Side-chain substitutions in a nanobody against a Bacillus 3D domain-containing protein

The target was a 3D domain-containing protein from the Bacillus cereus group, possibly a single domain of it. All structures and binding effects described here were predicted by a model, and none is an experimental result.

Target sequence: MAKAKEEEKAKEIAKAKEEEKAKEVSKNNIQSAKRELTVVATAYTADPSENGTYGGRVLTAMGHDLTANPNMRIIAVDPKVIPLGSKVWVEGYGEAIAGDTGSAIKGNRIDVLMGSKSKAMNWGRQTVKVKIL

Starting nanobody: QVQLQESGGGSVQAGGSLKLSCAASGRIDSNDAWGWFRQAPGQDREFVATISSVDVTFYADSVKGRFTISRDNAKNTGYLQMNSLKPEDTAVYYCAAGLVLLLTRRENYDYWGQGTQVTVSS

Predicted complex (target, then binder):
């Protein structure tokens, strides 16, 4: 009877320590990020053969030359939600620049630039965190 | 809801100049890009020039050095200055504006004008 109570108390203490550690980690993440969003993210490509662009040059809304720099990490954003030029971290994508826009990209919605159509299709449509750095 | 209207088109001799204007009827977002496209008879609509919301400009190779795009956000107006015009510049010119994914792609502009004819005689 005394041993069973001691084991139950030890389990309660371990659970409380895990809960406190989880709260501390969440607090530290909030304190280290300027701002955090949850968004629906789709993907797009800058492949000139698929984008119908003149002269084979593909430019973001901010003027990044994706023909010259096809592997840049760029996201399309609603500028009223994520200002153009923002440095961000996107869950499952990495660090990126909010450098593009689109009429379908409104609110808590982004589009991530992928290097190929197959990578864009594999990304699909998913809900991810975005941290503004 | 935004309507665009081009003006300043017309006929001119080769080597001449024209300035196109594009007036927006509603409020253009400060993050919108402006673009100019053109379409000659029997051809697809082609990119001419764009100016981003941060004033980065880009031109088709065929017009680079001769055309200058600009905008006046206070007047809700875009412009295309066309110098050293050639007969090959003969087309209907369309202005476009919007929150554009990829500046040179015509399918991504939200608002379009009805077009203004530019005719350059040899």
């Amino acid at each position: 009877m005394a041993k069973a109570k001691e084991e139950e108390k030890a389990k309660e203490i371990a659970k409380a320590k895990e809960e406190e550690k989880a709260k501390e980690v969440s607090k530290n993440n909030i304190q280290s990020a300027k701002r955090e969003l949850t968004v629906v993210a789709t993907a797009y490509t800058a492949d000139p053969s698929e984008n119908g662009t003149y002269g084979g040059r593909v430019l973001t809304a901010m003027g990044h030359d994706l023909t010259a720099n096809p592997n840049m990490r760029i996201i399309a954003v609603d500028p009223k939600v994520i200002p153009l030029g923002s440095k961000v971290w996107v869950e499952g994508y990495g660090e990126a620049i909010a450098g593009d826009t689109g009429s379908a990209i409104k609110g808590n919605r982004i589009d991530v630039l992928m290097g190929s159509k197959s990578k864009a299709m594999n990304w699909g449509r998913q809900t991810v965190k975005v941290k503004i750095l | 809801q935004v309507q665009l209207q081009e003006s300043g088109g017309g006929s001119v001799q080769a080597g001449g100049s024209l300035k196109l204007s594009c007036a927006a009827s509603g409020r253009i977002d400060s993050n919108d890009a402006w673009g100019w496209f053109r379409q000659a008879p029997g051809q697809d609509r082609e990119f001419v020039a764009t100016i981003s919301s941060v004033d980065v400009t880009f031109y088709a190779d065929s017009v680079k050095g001769r055309f200058t795009i600009s905008r006046d956000n206070a007047k809700n107006t875009g412009y295309l200055q066309m110098n050293s015009l050639k007969p090959e510049d003969t087309a209907v010119y369309y202005c476009a504006a919007g929150l554009v994914l990829l500046l040179t792609r015509r399918e991504n502009y939200d608002y379009w004008g009805q077009g203004t004819q530019v005719t350059v005689s040899s």

Residues are numbered sequentially along each chain, without an antibody numbering scheme, and substitutions always refer to the binder.

The starting design sat mostly on target loops. Its CDR3, from Leu99 to Thr104, made hydrogen bonds with the target's Arg57, Leu59, Asp100, Thr101 and Ser103, and packed against the target's strand residue Tyr44. CDR1 Asp29 formed a salt bridge with target Lys80, CDR2 Phe58 rested on target Arg57 and Leu59, and framework Phe47 met target Tyr54. Each variant was compared with the reference, the best design up to that point, which at first was this one.

Variant 1. S53R+T104Q changed CDR2 Ser53, which grazed target Leu84, and CDR3 Thr104, which hydrogen-bonded to the backbone of target Arg57. By the model, this variant was far less likely to bind. It had no reliable pose, so its contacts could not be read. Glutamine may have been too long to reproduce threonine's close hydrogen bond, though the arginine could equally have been responsible.

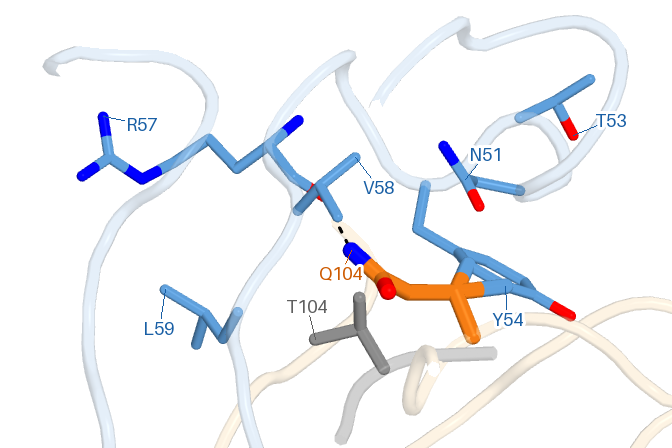
T104Q near target Arg57, Val58 and Leu59, with the old side chain in gray, the new one in orange and target residues in blue. Throughout, dashed lines are the polar contacts of just the one model drawn; the discussion ignores those that don't recur across predictions.

Variant 2. S53Q+L102P replaced the same serine along with CDR3 Leu102, which packed on target Tyr44 and Val58 and made a backbone hydrogen bond to target Asp100. Binding became much less likely in the model, which could not place the nanobody with confidence. Proline lacks a backbone NH and restricts loop shape, either of which could have disturbed this segment.

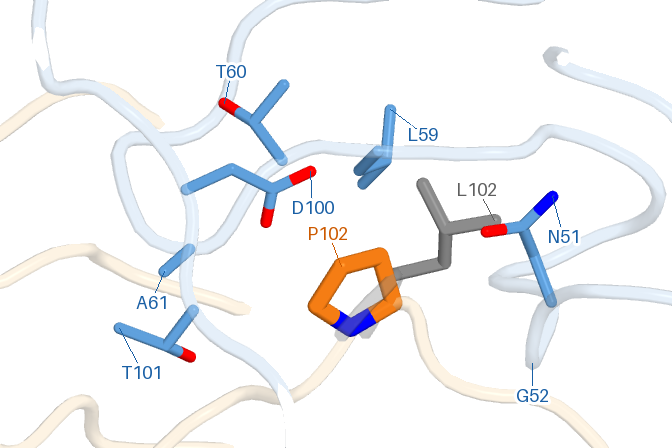
L102P near target Leu59, Thr60 and Asp100.

Variant 3. L101Y+L103Q altered two CDR3 leucines. Leu101 lay against target Tyr44, Asp100 and Thr101, pairing backbones with the last, while Leu103 paired with the backbone of target Leu59 and packed on target Thr60 and Ala61. The model judged binding far less likely and found no dependable pose. A rigid ring at 101 or a polar amide at 103 may have fitted poorly.

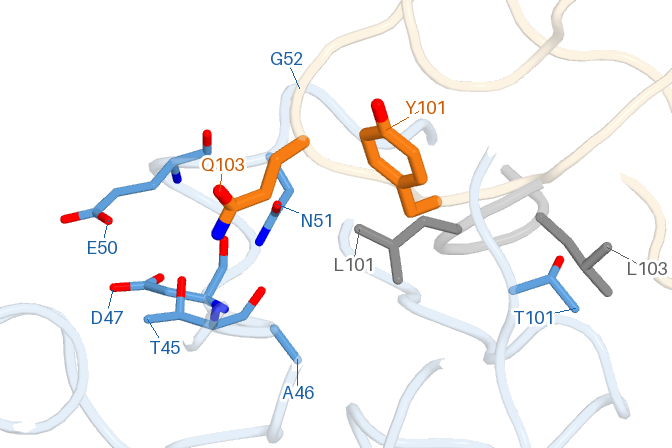
L101Y+L103Q laid onto the earlier design's pose, near target Thr45, Asn51 and Thr101.

Variant 4. L101H+T104W put rings in place of Leu101, beside target Tyr44, and Thr104, the partner of the target's Arg57 backbone. The predicted chance of binding fell sharply, and the pose was uncertain. Tryptophan removed a hydroxyl and added considerable bulk, although its effect could not be separated from that of histidine.

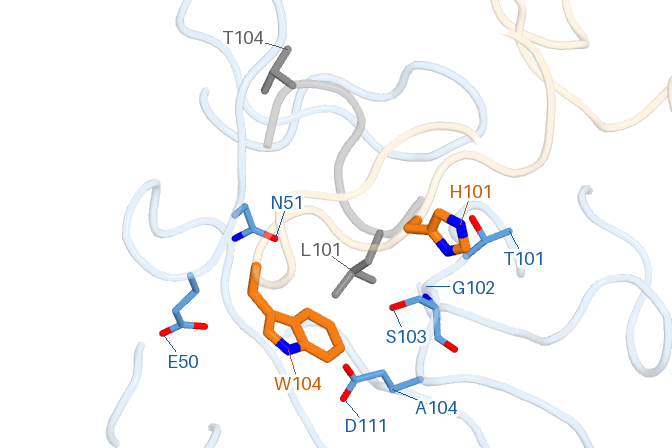
L101H+T104W near target Asn51, Thr101 and Asp111.

Variant 5. D29E+L102M lengthened the CDR1 acid that paired with target Lys80 and exchanged the leucine lying on target Tyr44 and Val58. This pair, too, was much less likely to bind, by the model. No trustworthy pose emerged to explain it. Since charge and hydrophobicity were preserved, side-chain length or shape probably mattered at one site or both.

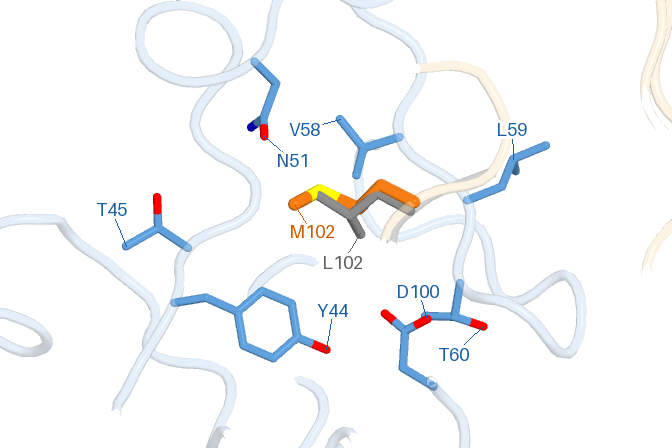
L102M near target Tyr44, Val58 and Asp100.

Variant 6. S53I+R105I replaced two residues with only glancing contacts, Ser53 at target Leu84 and CDR3 Arg105 at target Glu50. The model rated the result far more likely to bind, and it became the reference. Ile53 packed on target Met62 and Leu84, and Ile105 on the target's helix residue Asn51. Binder Asn31 and Ser52 also gained packing, on target Leu84 and Met62 respectively. The new nonpolar contact apparently outweighed the loss of the binder's Asp29 salt bridge and of a backbone hydrogen bond from its Val100 to target Thr101. Neither isoleucine could be credited alone.

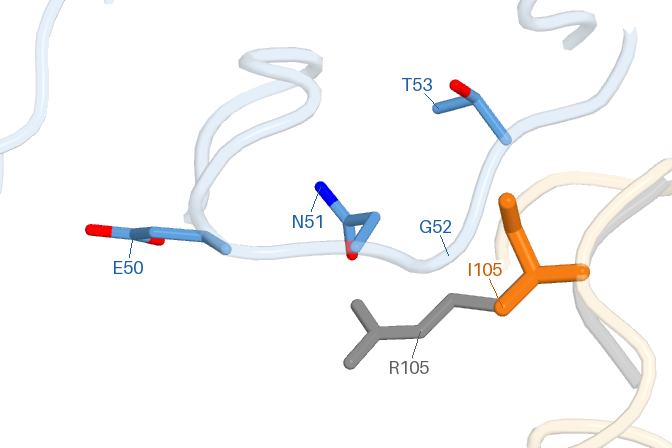
R105I near target Glu50, Asn51 and Gly52.

Variant 7. I53Y+L101Y introduced tyrosines for Ile53, on target Met62 and Leu84, and Leu101, on target Tyr44, Asp100 and Thr101. Binding was predicted to be far less likely, with no settled pose. Rings at 101 had now appeared in three unfavorable variants, suggesting a poor fit there, though each came with a second substitution.

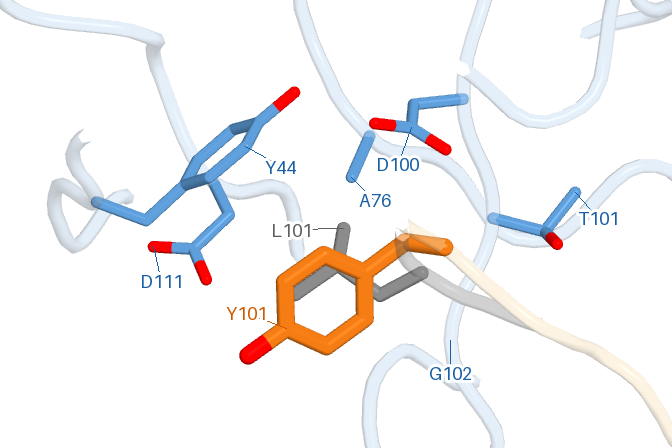
L101Y near target Tyr44, Thr101 and Asp111.

Variant 8. V54K+F58Y changed two CDR2 residues, Val54 on target Met62 and Phe58 on target Arg57 and Leu59. According to the model, the variant was much less likely to bind, and its position was unresolved. Both substitutions added polarity to packing contacts, and a charged lysine plausibly suited the methionine surface poorly.

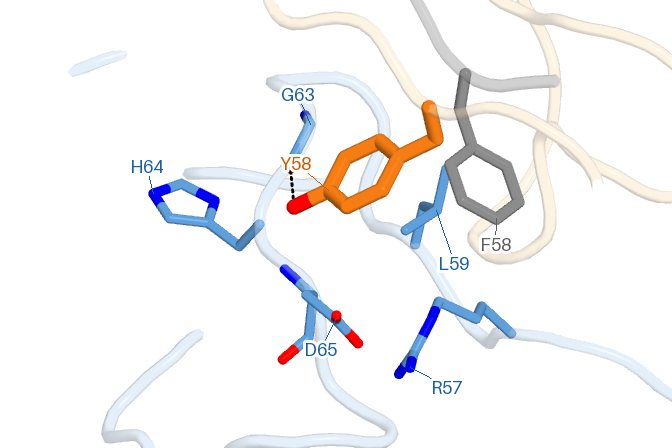
F58Y near target Arg57, Leu59 and Gly63.

Variant 9. V56P+V100E replaced CDR2 Val56, which packed on target Gly63, and CDR3 Val100, which lightly brushed target Ala61, Asp100, Thr101 and Gly102. The modelled likelihood of binding dropped steeply, and no convincing pose remained. Proline may have distorted CDR2, or glutamate may have been repelled by the target's Asp100.

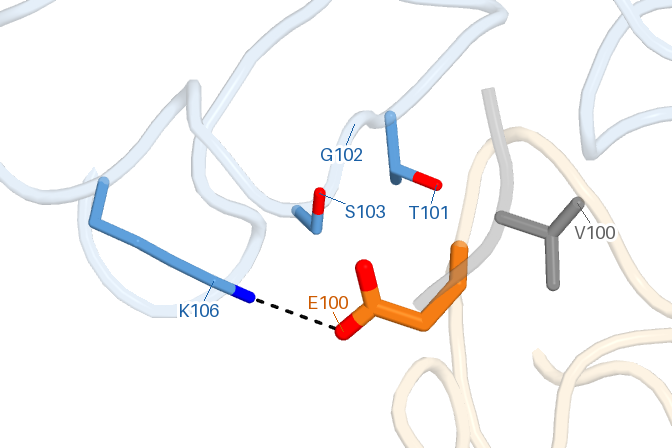
V100E near target Thr101, Gly102 and Ser103.

Variant 10. L101K+L103I revisited Leu101, on target Tyr44, Asp100 and Thr101, and Leu103, which lay along target Leu59 to Ala61. By the model, this variant was more likely to bind, and both substitutions were carried forward. Lys101 still packed on target Tyr44 and formed a salt bridge with the target's strand residue Asp111, although the backbone pairing with target Thr101 was gone. Ile103 kept leucine's contacts and added packing on target Leu59. Binder Ile53, Val100 and Glu107 gained hydrogen bonds to target Ala61, Thr101 and Thr53, respectively. Lysine probably suited the site because its flexible hydrocarbon stem could lie on the ring while its charge reached the acid, but its share of the gain was not isolated.

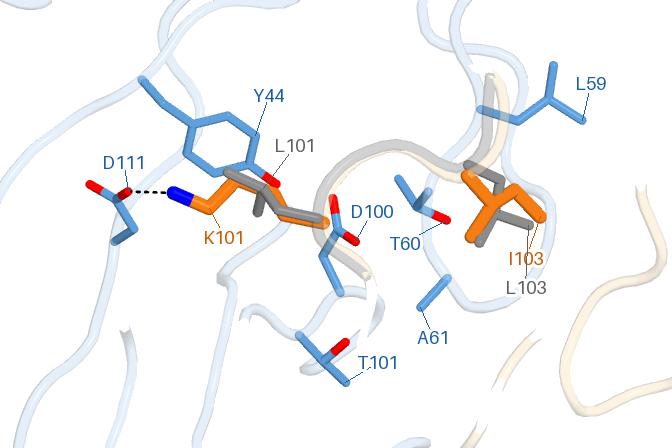
L101K+L103I near target Tyr44, Leu59, Ala61 and Asp111.

Variant 11. K101S+T104F exchanged the lysine paired with target Asp111, and Thr104, which now packed on target Tyr54 and Leu59 besides bonding to the target's Arg57 backbone. The model made binding far less likely and gave no reliable pose. Serine could supply neither lysine's reach nor its charge, and phenylalanine had no hydroxyl, so two polar anchors were probably lost together.

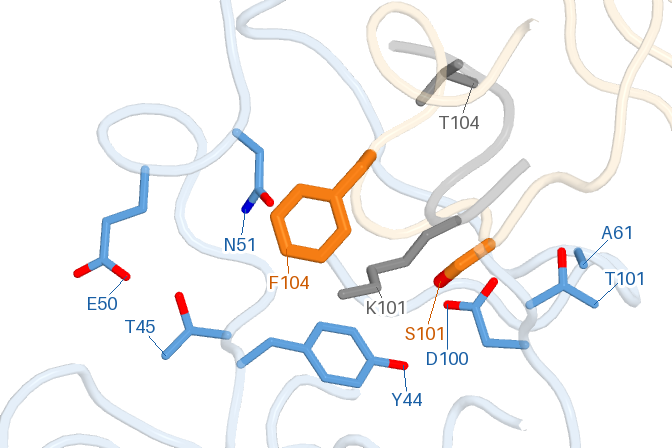
K101S+T104F laid onto the earlier design's pose, near target Tyr44, Asp100 and Thr101.

Variant 12. L99I+D110Q changed CDR3 Leu99, which packed on target Thr101 and paired backbones with target Ser103, and CDR3 Asp110, by then only just touching that serine. The variant was more likely to bind, by the model, and took over as the reference. Ile99 kept the backbone pairing and shifted its packing to target Gly102 and Ser103, while Gln110 both packed on and hydrogen-bonded to the serine. Binder Ser52 gained a hydrogen bond to the target's Ala61 backbone. Binder Ile53 lost its bond there and its packing on target Met62, and binder Asn31 left target Leu84. Together, the substitutions seem to have gripped the target's Ser103 loop more closely.

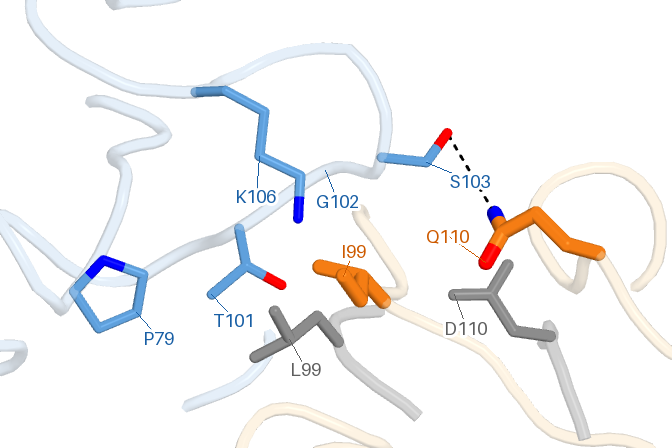
L99I+D110Q near target Thr101, Gly102 and Ser103.

Variant 13. V100L+L102N altered Val100, whose backbone bonded to target Thr101, and Leu102, on target Tyr44 and Val58. Predicted binding became much less likely, and the model could not settle on a pose. Asparagine is close to leucine in size but polar, so it may have been a poor partner for those two side chains.

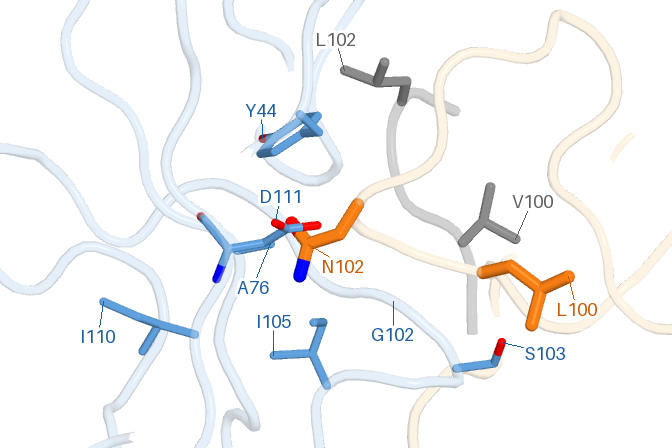
V100L+L102N laid onto the earlier design's pose, near target Tyr44, Gly102 and Asp111.

Variant 14. V56S+L102G shrank Val56, now resting on target Met62, and removed the Leu102 side chain from target Tyr44 and Val58. The model found this design far less likely to bind, again without a dependable pose. Both substitutions took away nonpolar surface, and glycine may also have loosened CDR3.

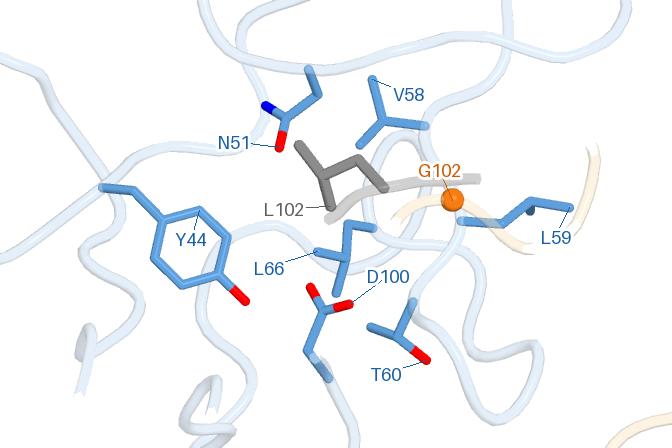
L102G near target Tyr44, Val58 and Asp100.

Variant 15. L102W+I105F enlarged Leu102, on target Tyr44 and Val58, and Ile105, on target Asn51. Binding was much less likely in the model, and the placement was uncertain. Hydrophobicity alone was evidently insufficient, perhaps because one or both rings were too large for the space.

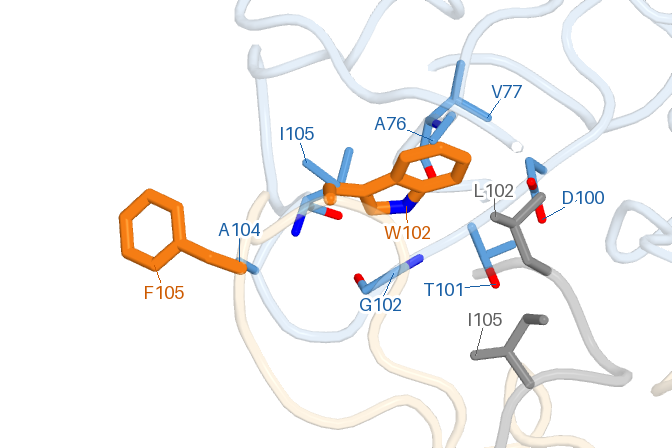
L102W+I105F laid onto the earlier design's pose, near target Ala76, Asp100 and Thr101.

Variant 16. N31A+F58R replaced CDR1 Asn31, which had no steady target contact, and Phe58, which lay on target Arg57 and Leu59. By the model, the variant was less likely to bind. Ala31 likewise made no steady contact, and binder Phe47 gained packing on target Tyr54. Arg58 retained both of phenylalanine's packing partners but brought a positive charge close to target Arg57, making repulsion the likeliest explanation.

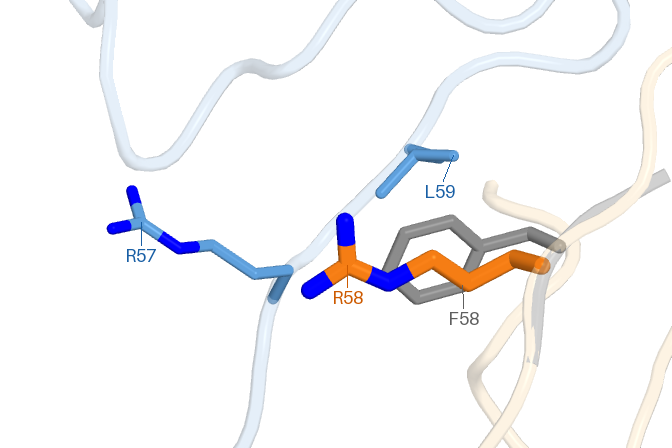
F58R near target Arg57 and Leu59.

Variant 17. D29N+T104D changed Asp29, which had regained its salt bridge with target Lys80, and Thr104, which now bonded to the backbones of target Arg57 and Leu59 and packed on the latter. The model's likelihood of binding fell a long way, with no credible pose. Asparagine could not form the salt bridge, and aspartate, unlike threonine, normally cannot donate a side-chain hydrogen bond. Either loss could have contributed.

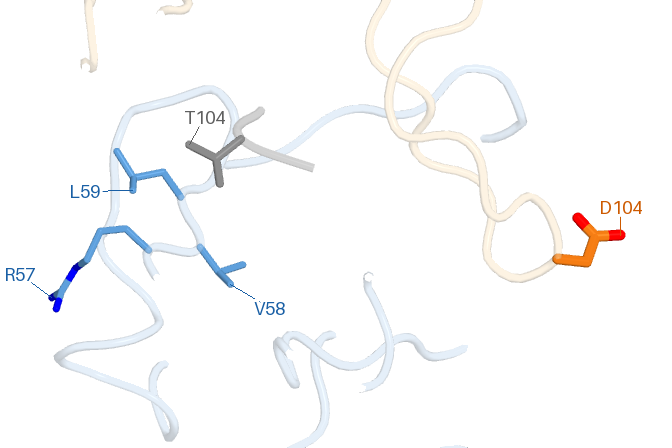
T104D laid onto the earlier design's pose, near target Arg57, Val58 and Leu59.

Variant 18. I99V+L102I shortened Ile99, on target Gly102 and Ser103, and moved the side-chain branch of Leu102, on target Tyr44 and Val58. The variant was far less likely to bind, by the model. Yet both new residues kept the same packing partners and backbone hydrogen bonds, so the contacts did not explain the result. A subtle difference in fit was one possibility.

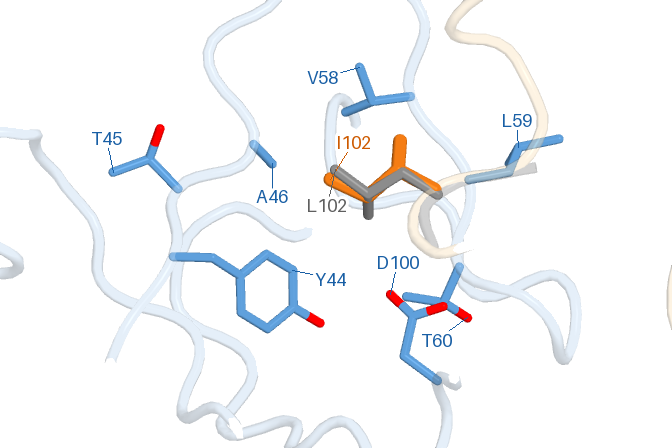
L102I near target Tyr44, Val58 and Asp100.

The best design overall was variant 12, carrying S53I+L99I+L101K+L103I+R105I+D110Q. The model placed it with confidence and rated it far more likely to bind than the starting design.

Final nanobody: QVQLQESGGGSVQAGGSLKLSCAASGRIDSNDAWGWFRQAPGQDREFVATISIVDVTFYADSVKGRFTISRDNAKNTGYLQMNSLKPEDTAVYYCAAGIVKLITIRENYQYWGQGTQVTVSS

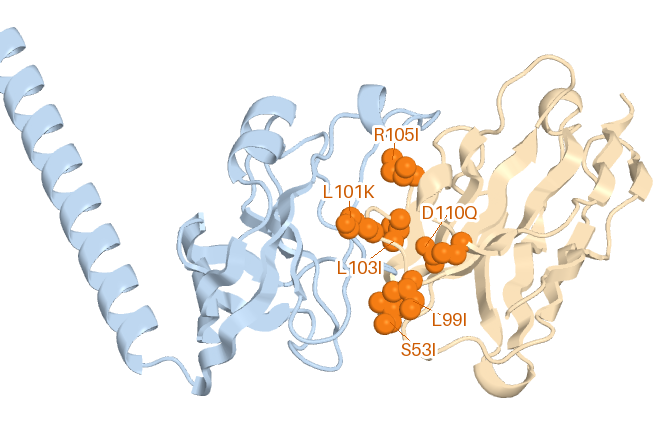
The whole final complex, with the target in pale blue, the binder in pale orange and side chains that differ from the start as orange spheres.

For this target, the predictions favored a CDR3 that hydrogen-bonded along two target loops, Arg57 to Ala61 and Asp100 to Ser103, with precisely shaped side chains. They preferred isoleucine at binder positions 99, 103 and 105, valine at 100, and glutamine at 110 against target Ser103. Binder position 101 did best with lysine, which spanned target Tyr44 and Asp111. Leucine at 102, on target Tyr44 and Val58, and a small hydroxyl-bearing threonine at 104 were kept throughout, since every variant that replaced either was far less likely to bind, by the model.

Around this core, the predictions favored binder Asp29 opposite target Lys80, Ser52 at target Ala61, valines at 54 and 56 on target Met62, and Phe58 on target Arg57 and Leu59. Binder Ile53 arrived with the largest predicted gain, although it was not among the final design's main contacts. The predictions argued against rings at binder positions 101, 102 and 104, prolines in the contacting loops, polar replacements for nonpolar packing residues that offered no new partner, and positive charge beside target Arg57. Because all substitutions came in pairs, these single-position preferences remain inferences.